# Designing a minibinder for a GIY-YIG nuclease family protein

The target is a GIY-YIG nuclease family protein from a Candidatus Bathyarchaeota archaeon, possibly a single domain of it.

Target sequence: MKTMCVGIKSVKSVLSALEMISDIKGYYVLLIYMKANKQISVGKLGVKNFEKGYYVYTGSALGKGALSLGGRIRRHIRKQKTKKWHVDYLLSDENASVKAVVAGTAEQKMECKINKCLKEVFYAKISIMGFGSSDCTENCCSHLLFLGRTYKVVDRIISSLLREVNGDIYVLRFR

Starting binder sequence: MSDDDDDEDELMSVRDEDGNILIRLRFDGTLEYRDEKSLKKYSKKFIKFAKKEGLVIPLKRFKNGIVV

The predicted pose of the binder on its target:
């Protein structure tokens, strides 16, 4: 048993690990868990019902600074923030937590293609019409998908990505 | 309620285009790698993380290479 080594213990350690992927330019998928049913006001979309269970959110990280992968993920896990994107309203709620990030390189926006593949693989339901999809060129109804209660989610996300993306895939898990 | 001990015992991993694990940092601090190419490509990132966290990271090569 190799528990004699000091294990990774804190949110600060996860943020430090995020530095290892912060310079990647491409796409990312957030695995989100809602621990209770709740109504959340999502900006101009109004009040929406969020069921307990797993969600996936697909985004792009093609920019620098706040728009880099590191910047976006730090914003996603931070509870106190000026809400700018629809997903900010969800992730600011105390019942929502990011469980994992799956990311990889791409020279162009891939989130619409990835979102469609995830919906197919998980037989996912569109939870909130228009969530995070105002810039979508593929007529996606939502970039937030409800998976409900499920298992081996990260492996299945990776399987979905292998159909659409090239290059190495990076996984960061939160405890 | 996910109870997949292989998938849940990693802080970070890198997978190739076939889904195979190239390198994985477990929550206990063990760094597993598939081959020397993977280690050379990615080890600098994990060494930097170890230094920042004040950790000693044991290295372990995957036995018999696992294919997804």
């Amino acid at each position: 048993m190799k528990t004699m080594c000091v294990g990774i213990k804190s949110v600060k350690s996860v943020l430090s690990a995020l530095e290892m992927i912060s310079d990647i330019k491409g796409y990312y998928v957030l695995l989100i868990y809602m621990k209770a049913n709740k109504q959340i006001s999502v900006g101009k979309l109004g009040v929406k019902n969020f069921e307990k269970g797993y969600y996936v959110y697909t985004g792009s990280a093609l920019g620098k600074g706040a728009l880099s992968l590191g910047g976006r993920i730090r914003r996603h896990i931070r509870k106190q923030k000026t809400k700018k994107w629809h997903v900010d309203y969800l992730l600011s709620d105390e019942n929502a937590s990011v469980k994992a990030v799956v990311a990889g390189t791409a020279e162009q926006k891939m989130e619409c293609k990835i979102n469609k593949c995830l919906k197919e693989v998980f037989y996912a339901k569109i939870s909130i019409m228009g969530f995070g999809s105002s810039d979508c060129t593929e007529n996606c109804c939502s970039h937030l998908l409800f998976l409900g209660r499920t298992y081996k989610v990260v492996d299945r996300i990776i399987s979905s990505l292998l159909r659409e993306v090239n290059g190495d895939i990076y996984v960061l898990r939160f405890r | 309620m996910s109870d997949d001990d292989d998938d849940e015992d990693e802080l970070m991993s890198v997978r190739d285009e076939d889904g195979n694990i190239l390198i994985r940092l477990r929550f206990d601090g063990t760094l597993e790698y598939r081959d020397e190419k993977s280690l050379k490509k990615y080890s600098k990132k994990f060494i930097k993380f170890a230094k920042k966290e004040g950790l000693v990271i044991p290295l372990k090569r995957f036995k018999n290479g696992i294919v997804v």

Every structure and outcome here comes from computation rather than from an experiment.

## The binder's tail, second strand and a nearby loop

The first variant carries Val68Leu at the binder's C-terminus, where valine has no steady contact with the target. Does the binder become less sticky?

Result: No, it is predicted to become stickier, and this variant becomes the incumbent, the design to beat. Leu68 makes no steady contact either, but the pose shifts. Binder Leu11 trades target Ala17 and Leu172 for Gly7, and binder Phe27 picks up target Cys5. Any benefit seems indirect.

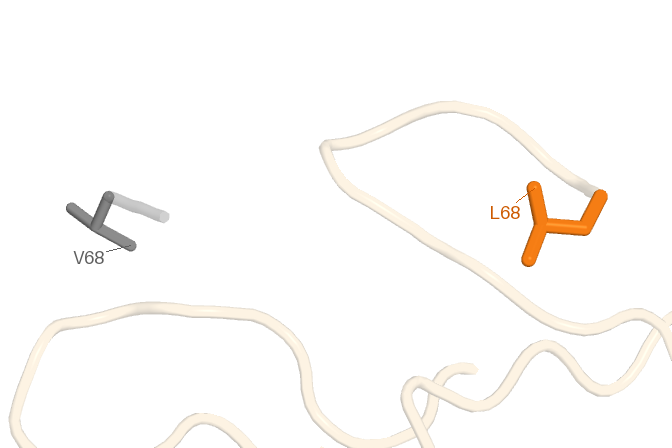
Val68Leu, with the old binder laid onto the new pose, the old side chain gray and the new one orange; target residues, blue in these close-ups, are too distant to appear. Throughout, dashed lines are the polar contacts of just the one model drawn; the description keeps to bonds found in a majority of the models.

Suppose Leu22Glu is present in the binder's second strand, where leucine only grazes target Asp168. Would this be a poorer binder?

Result: Yes, a poorer one in the prediction. Glu22 brings a negative charge close to Asp168, and the pose shifts. Repulsion between the carboxylates is the likely cause.

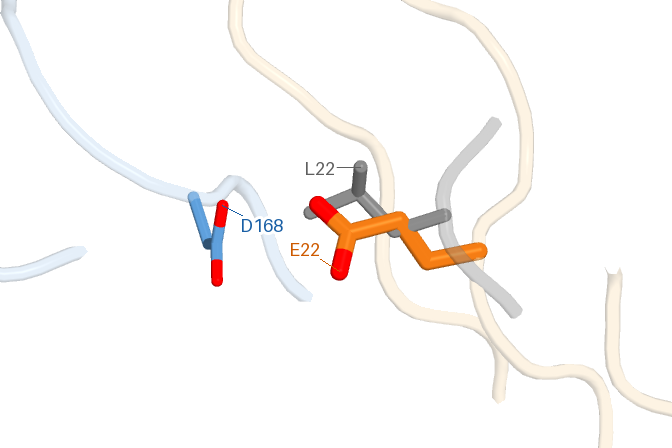
Leu22Glu with target Asp168.

Binder Phe27, in a loop, rests against target Met4, Cys5 and Val6 and forms a backbone hydrogen bond with Cys5. How would you characterise the effect of Phe27Glu?

Result: Neutral: predicted binding is about the same, and the incumbent stays. Glu27 gives up those contacts for a salt bridge with target Arg175, which may make up for the loss.

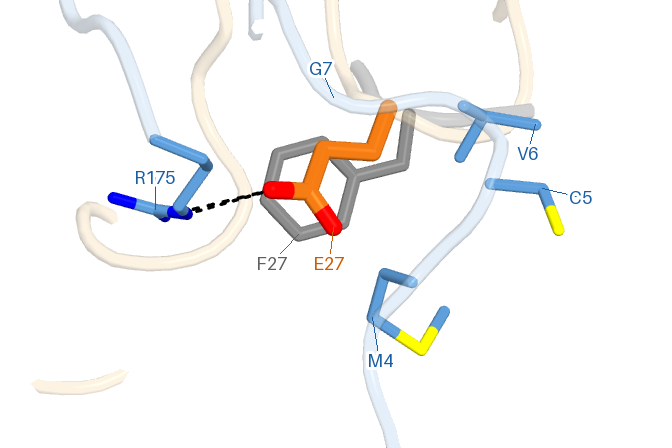
Phe27Glu with target Met4, Cys5, Val6, Gly7 and Arg175.

## The binder's helix and the loop after its first strand

Lys45, in the binder's helix, lies against target Met20 and forms a salt bridge with target Asp23. Would Lys45Asn help or hurt the interaction?

Result: Hurt, according to the prediction. The pose shifts, and Asn45 merely brushes target Glu19 and Ser22. Short and uncharged, asparagine probably cannot replace either lysine's greasy stem or its positive tip.

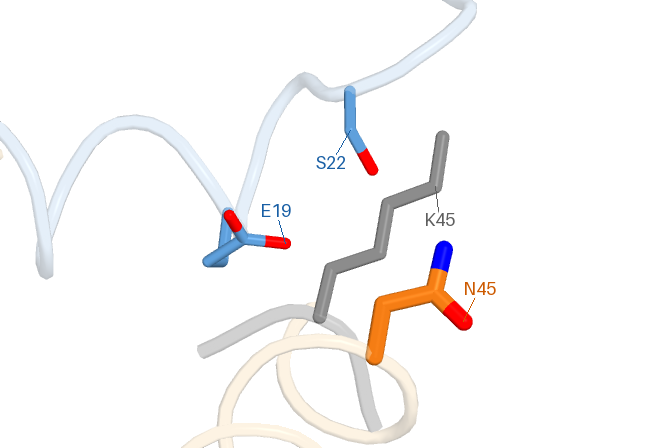
Lys45Asn with target Glu19 and Ser22, the old binder laid onto the new pose.

If the incumbent instead acquires Lys45Trp, putting a large ring in place of the lysine that touches target Met20 and Asp23, which way would binding move?

Result: Downward, and by a large predicted margin. Trp45 still meets Met20 and adds target Tyr170, but the salt bridge is gone. The added nonpolar contact apparently cannot pay for the missing charge, and the bulky ring may fit awkwardly.

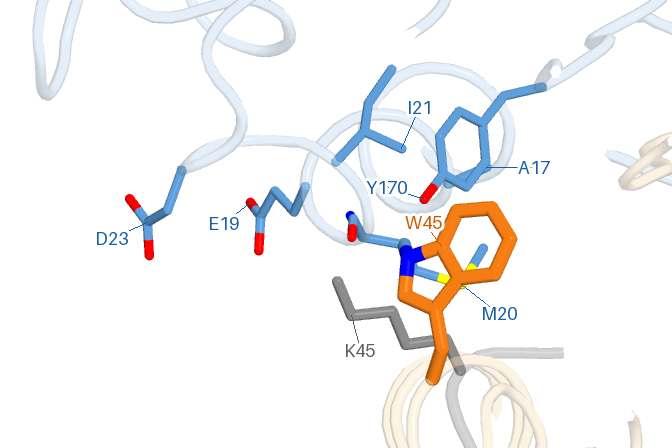
Lys45Trp with target Ala17, Glu19, Met20, Ile21, Asp23 and Tyr170.

Binder Gly19, in the loop after the first strand, makes only glancing contact with target Leu162. Does Gly19Ala reduce binding?

Result: Yes, it reduces predicted binding. Ala19 skims target Ile158 and Leu162, while binder Leu11, Phe27 and Phe49 lose contacts elsewhere. Glycine permits backbone angles that are costly for alanine, so the loop may need it, though the contacts do not establish this.

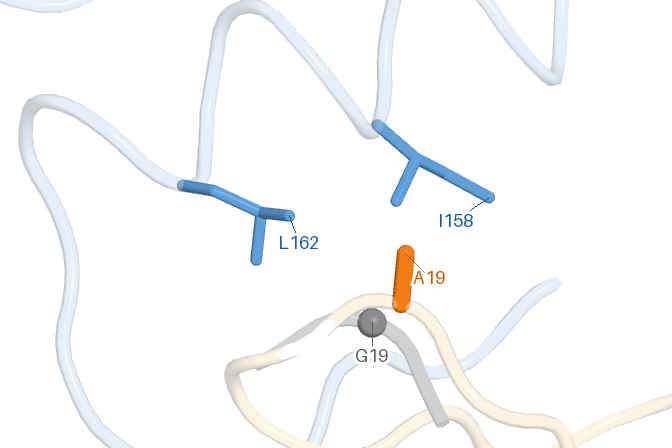
Gly19Ala with target Ile158 and Leu162.

## Around the target's helix and strand

Met12, on the binder's first strand, nestles against target Ala17, Met20 and Leu172. With Met12Phe, does the binder become less sticky?

Result: Yes, it is modelled as less sticky. The pose shifts, and Phe12 keeps Met20 but exchanges Ala17 and Leu172 for target Ile21 and Tyr170. Flexible methionine probably follows this nonpolar surface better than a rigid ring does.

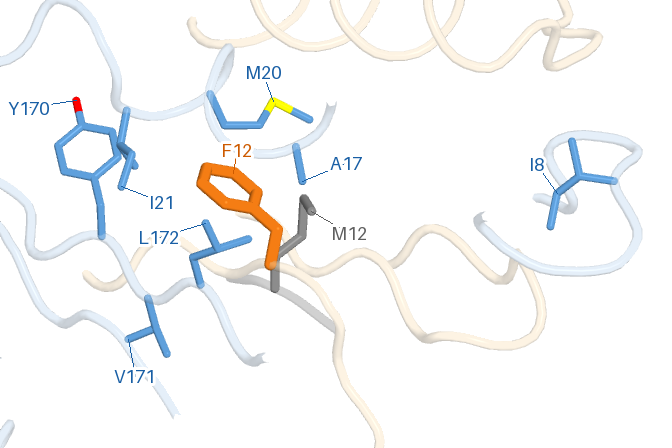
Met12Phe with target Ile8, Ala17, Met20, Ile21, Tyr170, Val171 and Leu172.

Suppose Lys45Ile is present, so that a branched side chain replaces the binder lysine that spans target Met20 and Asp23. Would this be a poorer binder?

Result: Yes, a far poorer one by prediction. Ile45 contacts target Glu19 and Met20 but cannot pair with Asp23. Asparagine, tryptophan and isoleucine all forfeit that salt bridge, which suggests that the charge matters. The two hydrophobic replacements fare worst, so touching Met20 does not seem to be enough.

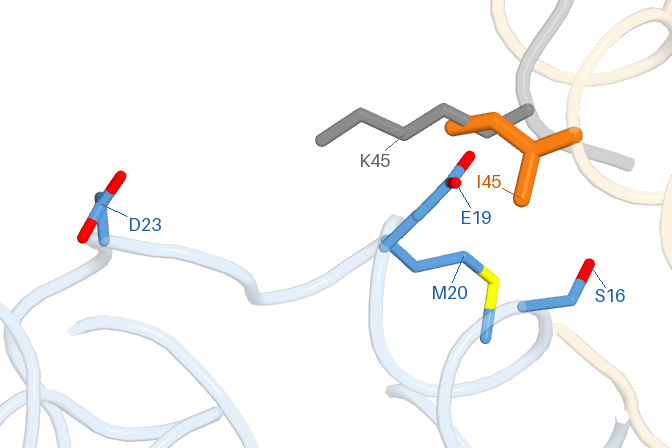
Lys45Ile with target Ser16, Glu19, Met20 and Asp23.

Binder Glu10, just before the first strand, lies along target Arg173 and forms a salt bridge with it. How would you characterise the effect of Glu10Asp?

Result: Strongly unfavourable: predicted binding suffers badly. Asp10 hardly reaches Arg173, and the salt bridge disappears. The charge is unchanged but the side chain is one carbon shorter, so reach is probably what counts.

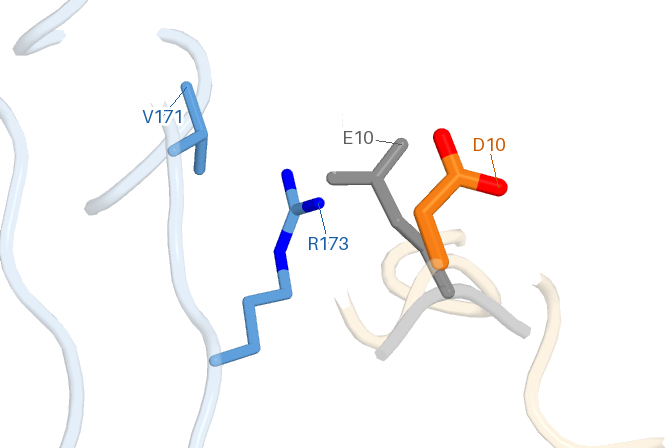
Glu10Asp with target Val171 and Arg173.

Val14, on the binder's first strand, sits against target Asp168 and Tyr170. Would Val14Arg help or hurt the interaction?

Result: Hurt, with a large predicted loss. Arg14 keeps both contacts and adds a salt bridge with Asp168 and a hydrogen bond with Tyr170. However, the pose shifts and binder Lys41 loses its own bridge to Asp168. Arginine may simply displace an existing partner while giving up valine's compact, strand-friendly shape.

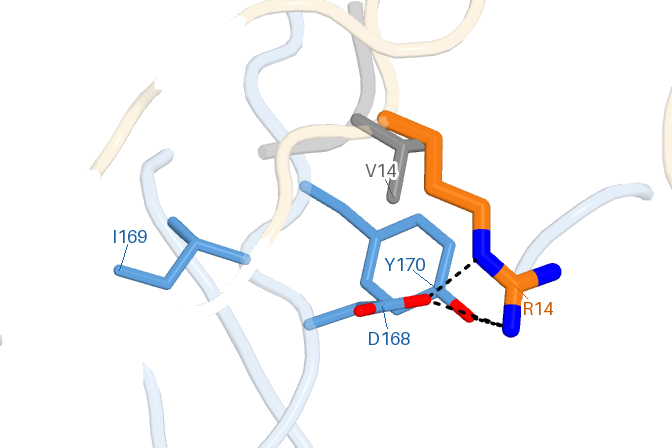
Val14Arg with target Asp168, Ile169 and Tyr170.

If the incumbent acquires Met12Arg, replacing the methionine that rests on target Ala17, Met20 and Leu172, which way would binding move?

Result: Steeply downward in the prediction. The variant has no reliable pose, so its contacts cannot be described. Burying a charge against nonpolar residues is plausibly more disruptive than phenylalanine's change of shape.

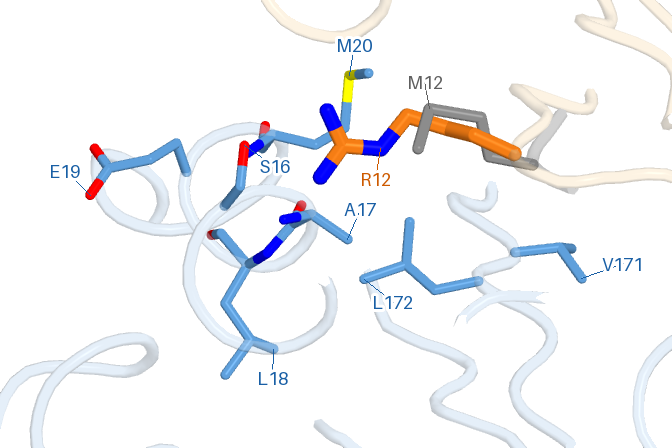
Met12Arg with target Ser16, Ala17, Leu18, Glu19, Met20, Val171 and Leu172, the variant laid onto the earlier design's pose.

## The periphery and the area around target Asp168

Pro58, in the binder's fourth strand, has no steady target contact in the incumbent. Does Pro58Lys reduce binding?

Result: No, it increases predicted binding, and this variant, which also carries Leu68, becomes the incumbent. Lys58 has no steady contact either, and binder Glu8 no longer rests on target Arg173, so the contacts do not explain the gain. Proline lacks the backbone NH used in strand pairing, and replacing it may help the binder's own fold.

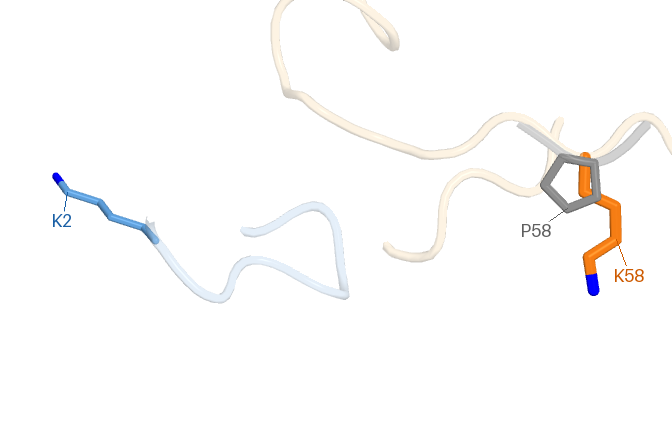
Pro58Lys with target Lys2.

Binder Asn20 is a loop residue without a steady target contact. With Asn20Lys, does the binder become less sticky?

Result: No, it is predicted to be about equally sticky, and the incumbent stays. Lys20 finds no lasting partner on the target, which probably explains why the added charge matters little.

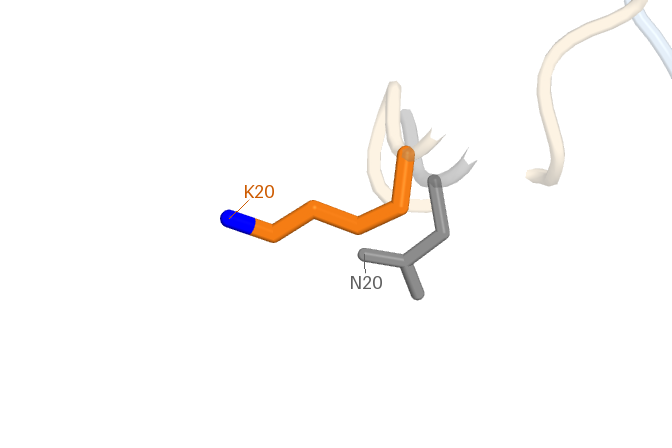
Asn20Lys, with no target residue near enough to draw.

Suppose Leu22Glu is made in the present incumbent, whose Leu22 also lightly touches target Asp168. Would this be a poorer binder?

Result: Yes, a poorer one in the model. Glu22 again sits near Asp168, this time without a shift in pose. The repeated loss strengthens the case for charge repulsion.

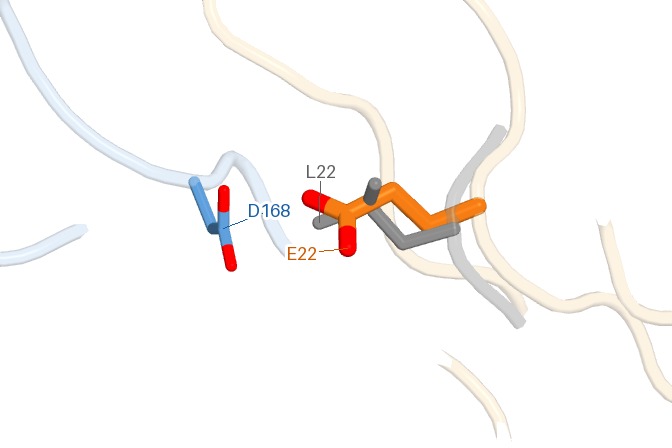
Leu22Glu in the Lys58 design, with target Asp168.

Lys41, in the binder's helix, forms a salt bridge with target Asp168. How would you characterise the effect of Lys41Arg?

Result: Neutral: predicted binding is essentially unaltered, and the incumbent stays. Arg41 keeps the salt bridge, so either long, positive side chain appears to serve.

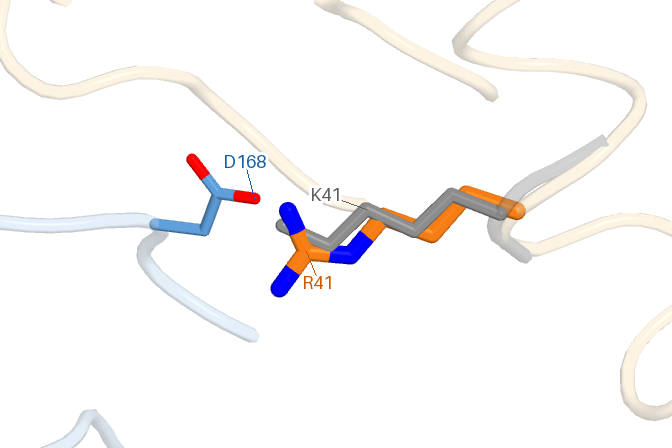
Lys41Arg with target Asp168.

## What the target wants from a binder

The best design overall carries Val68Leu and Pro58Lys. It is predicted to bind better than the starting design, with a confidently modelled interface, although neither new side chain steadily touches the target.

Final binder sequence: MSDDDDDEDELMSVRDEDGNILIRLRFDGTLEYRDEKSLKKYSKKFIKFAKKEGLVIKLKRFKNGIVL

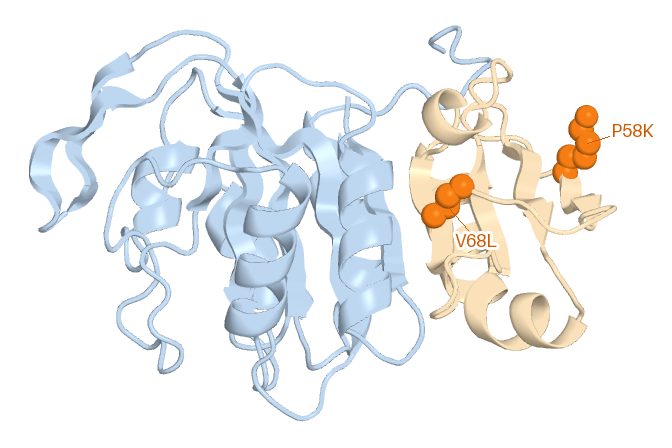
The final complex, with the target pale blue, the binder pale orange and the side chains at binder positions 58 and 68, which differ from the start, as orange spheres.

The predictions favour a binder strand paired with the target's own: binder Leu11, Ser13 and Arg15 form backbone hydrogen bonds with target Arg173, Val171 and Ile169, respectively. Along this stretch they favour glutamate at binder position 10 to reach target Arg173, flexible, nonpolar methionine at 12 against Ala17, Met20 and Leu172, and compact valine at 14 against Asp168 and Tyr170.

On the binder's helix, they favour lysine or arginine at 41 for target Asp168, and lysine at 45 for Met20 and Asp23. The helix also sets Tyr42 against target Asp168 and Tyr170, Phe46 against Met20, and Phe49 against Ser16 and Ala17. Binder Lys48 and Lys52 pair with target Glu19, and Glu53 hydrogen bonds to target Ser13. These further helix positions are untested.

Elsewhere in the binder, the predictions favour keeping Gly19 and adopting Lys58 and Leu68, and they tolerate glutamate at 27 and lysine at 20. They disfavour a shorter acid at 10, a ring or positive charge at 12, arginine at 14, a negative charge at 22 beside target Asp168, and loss of the positive charge at 45.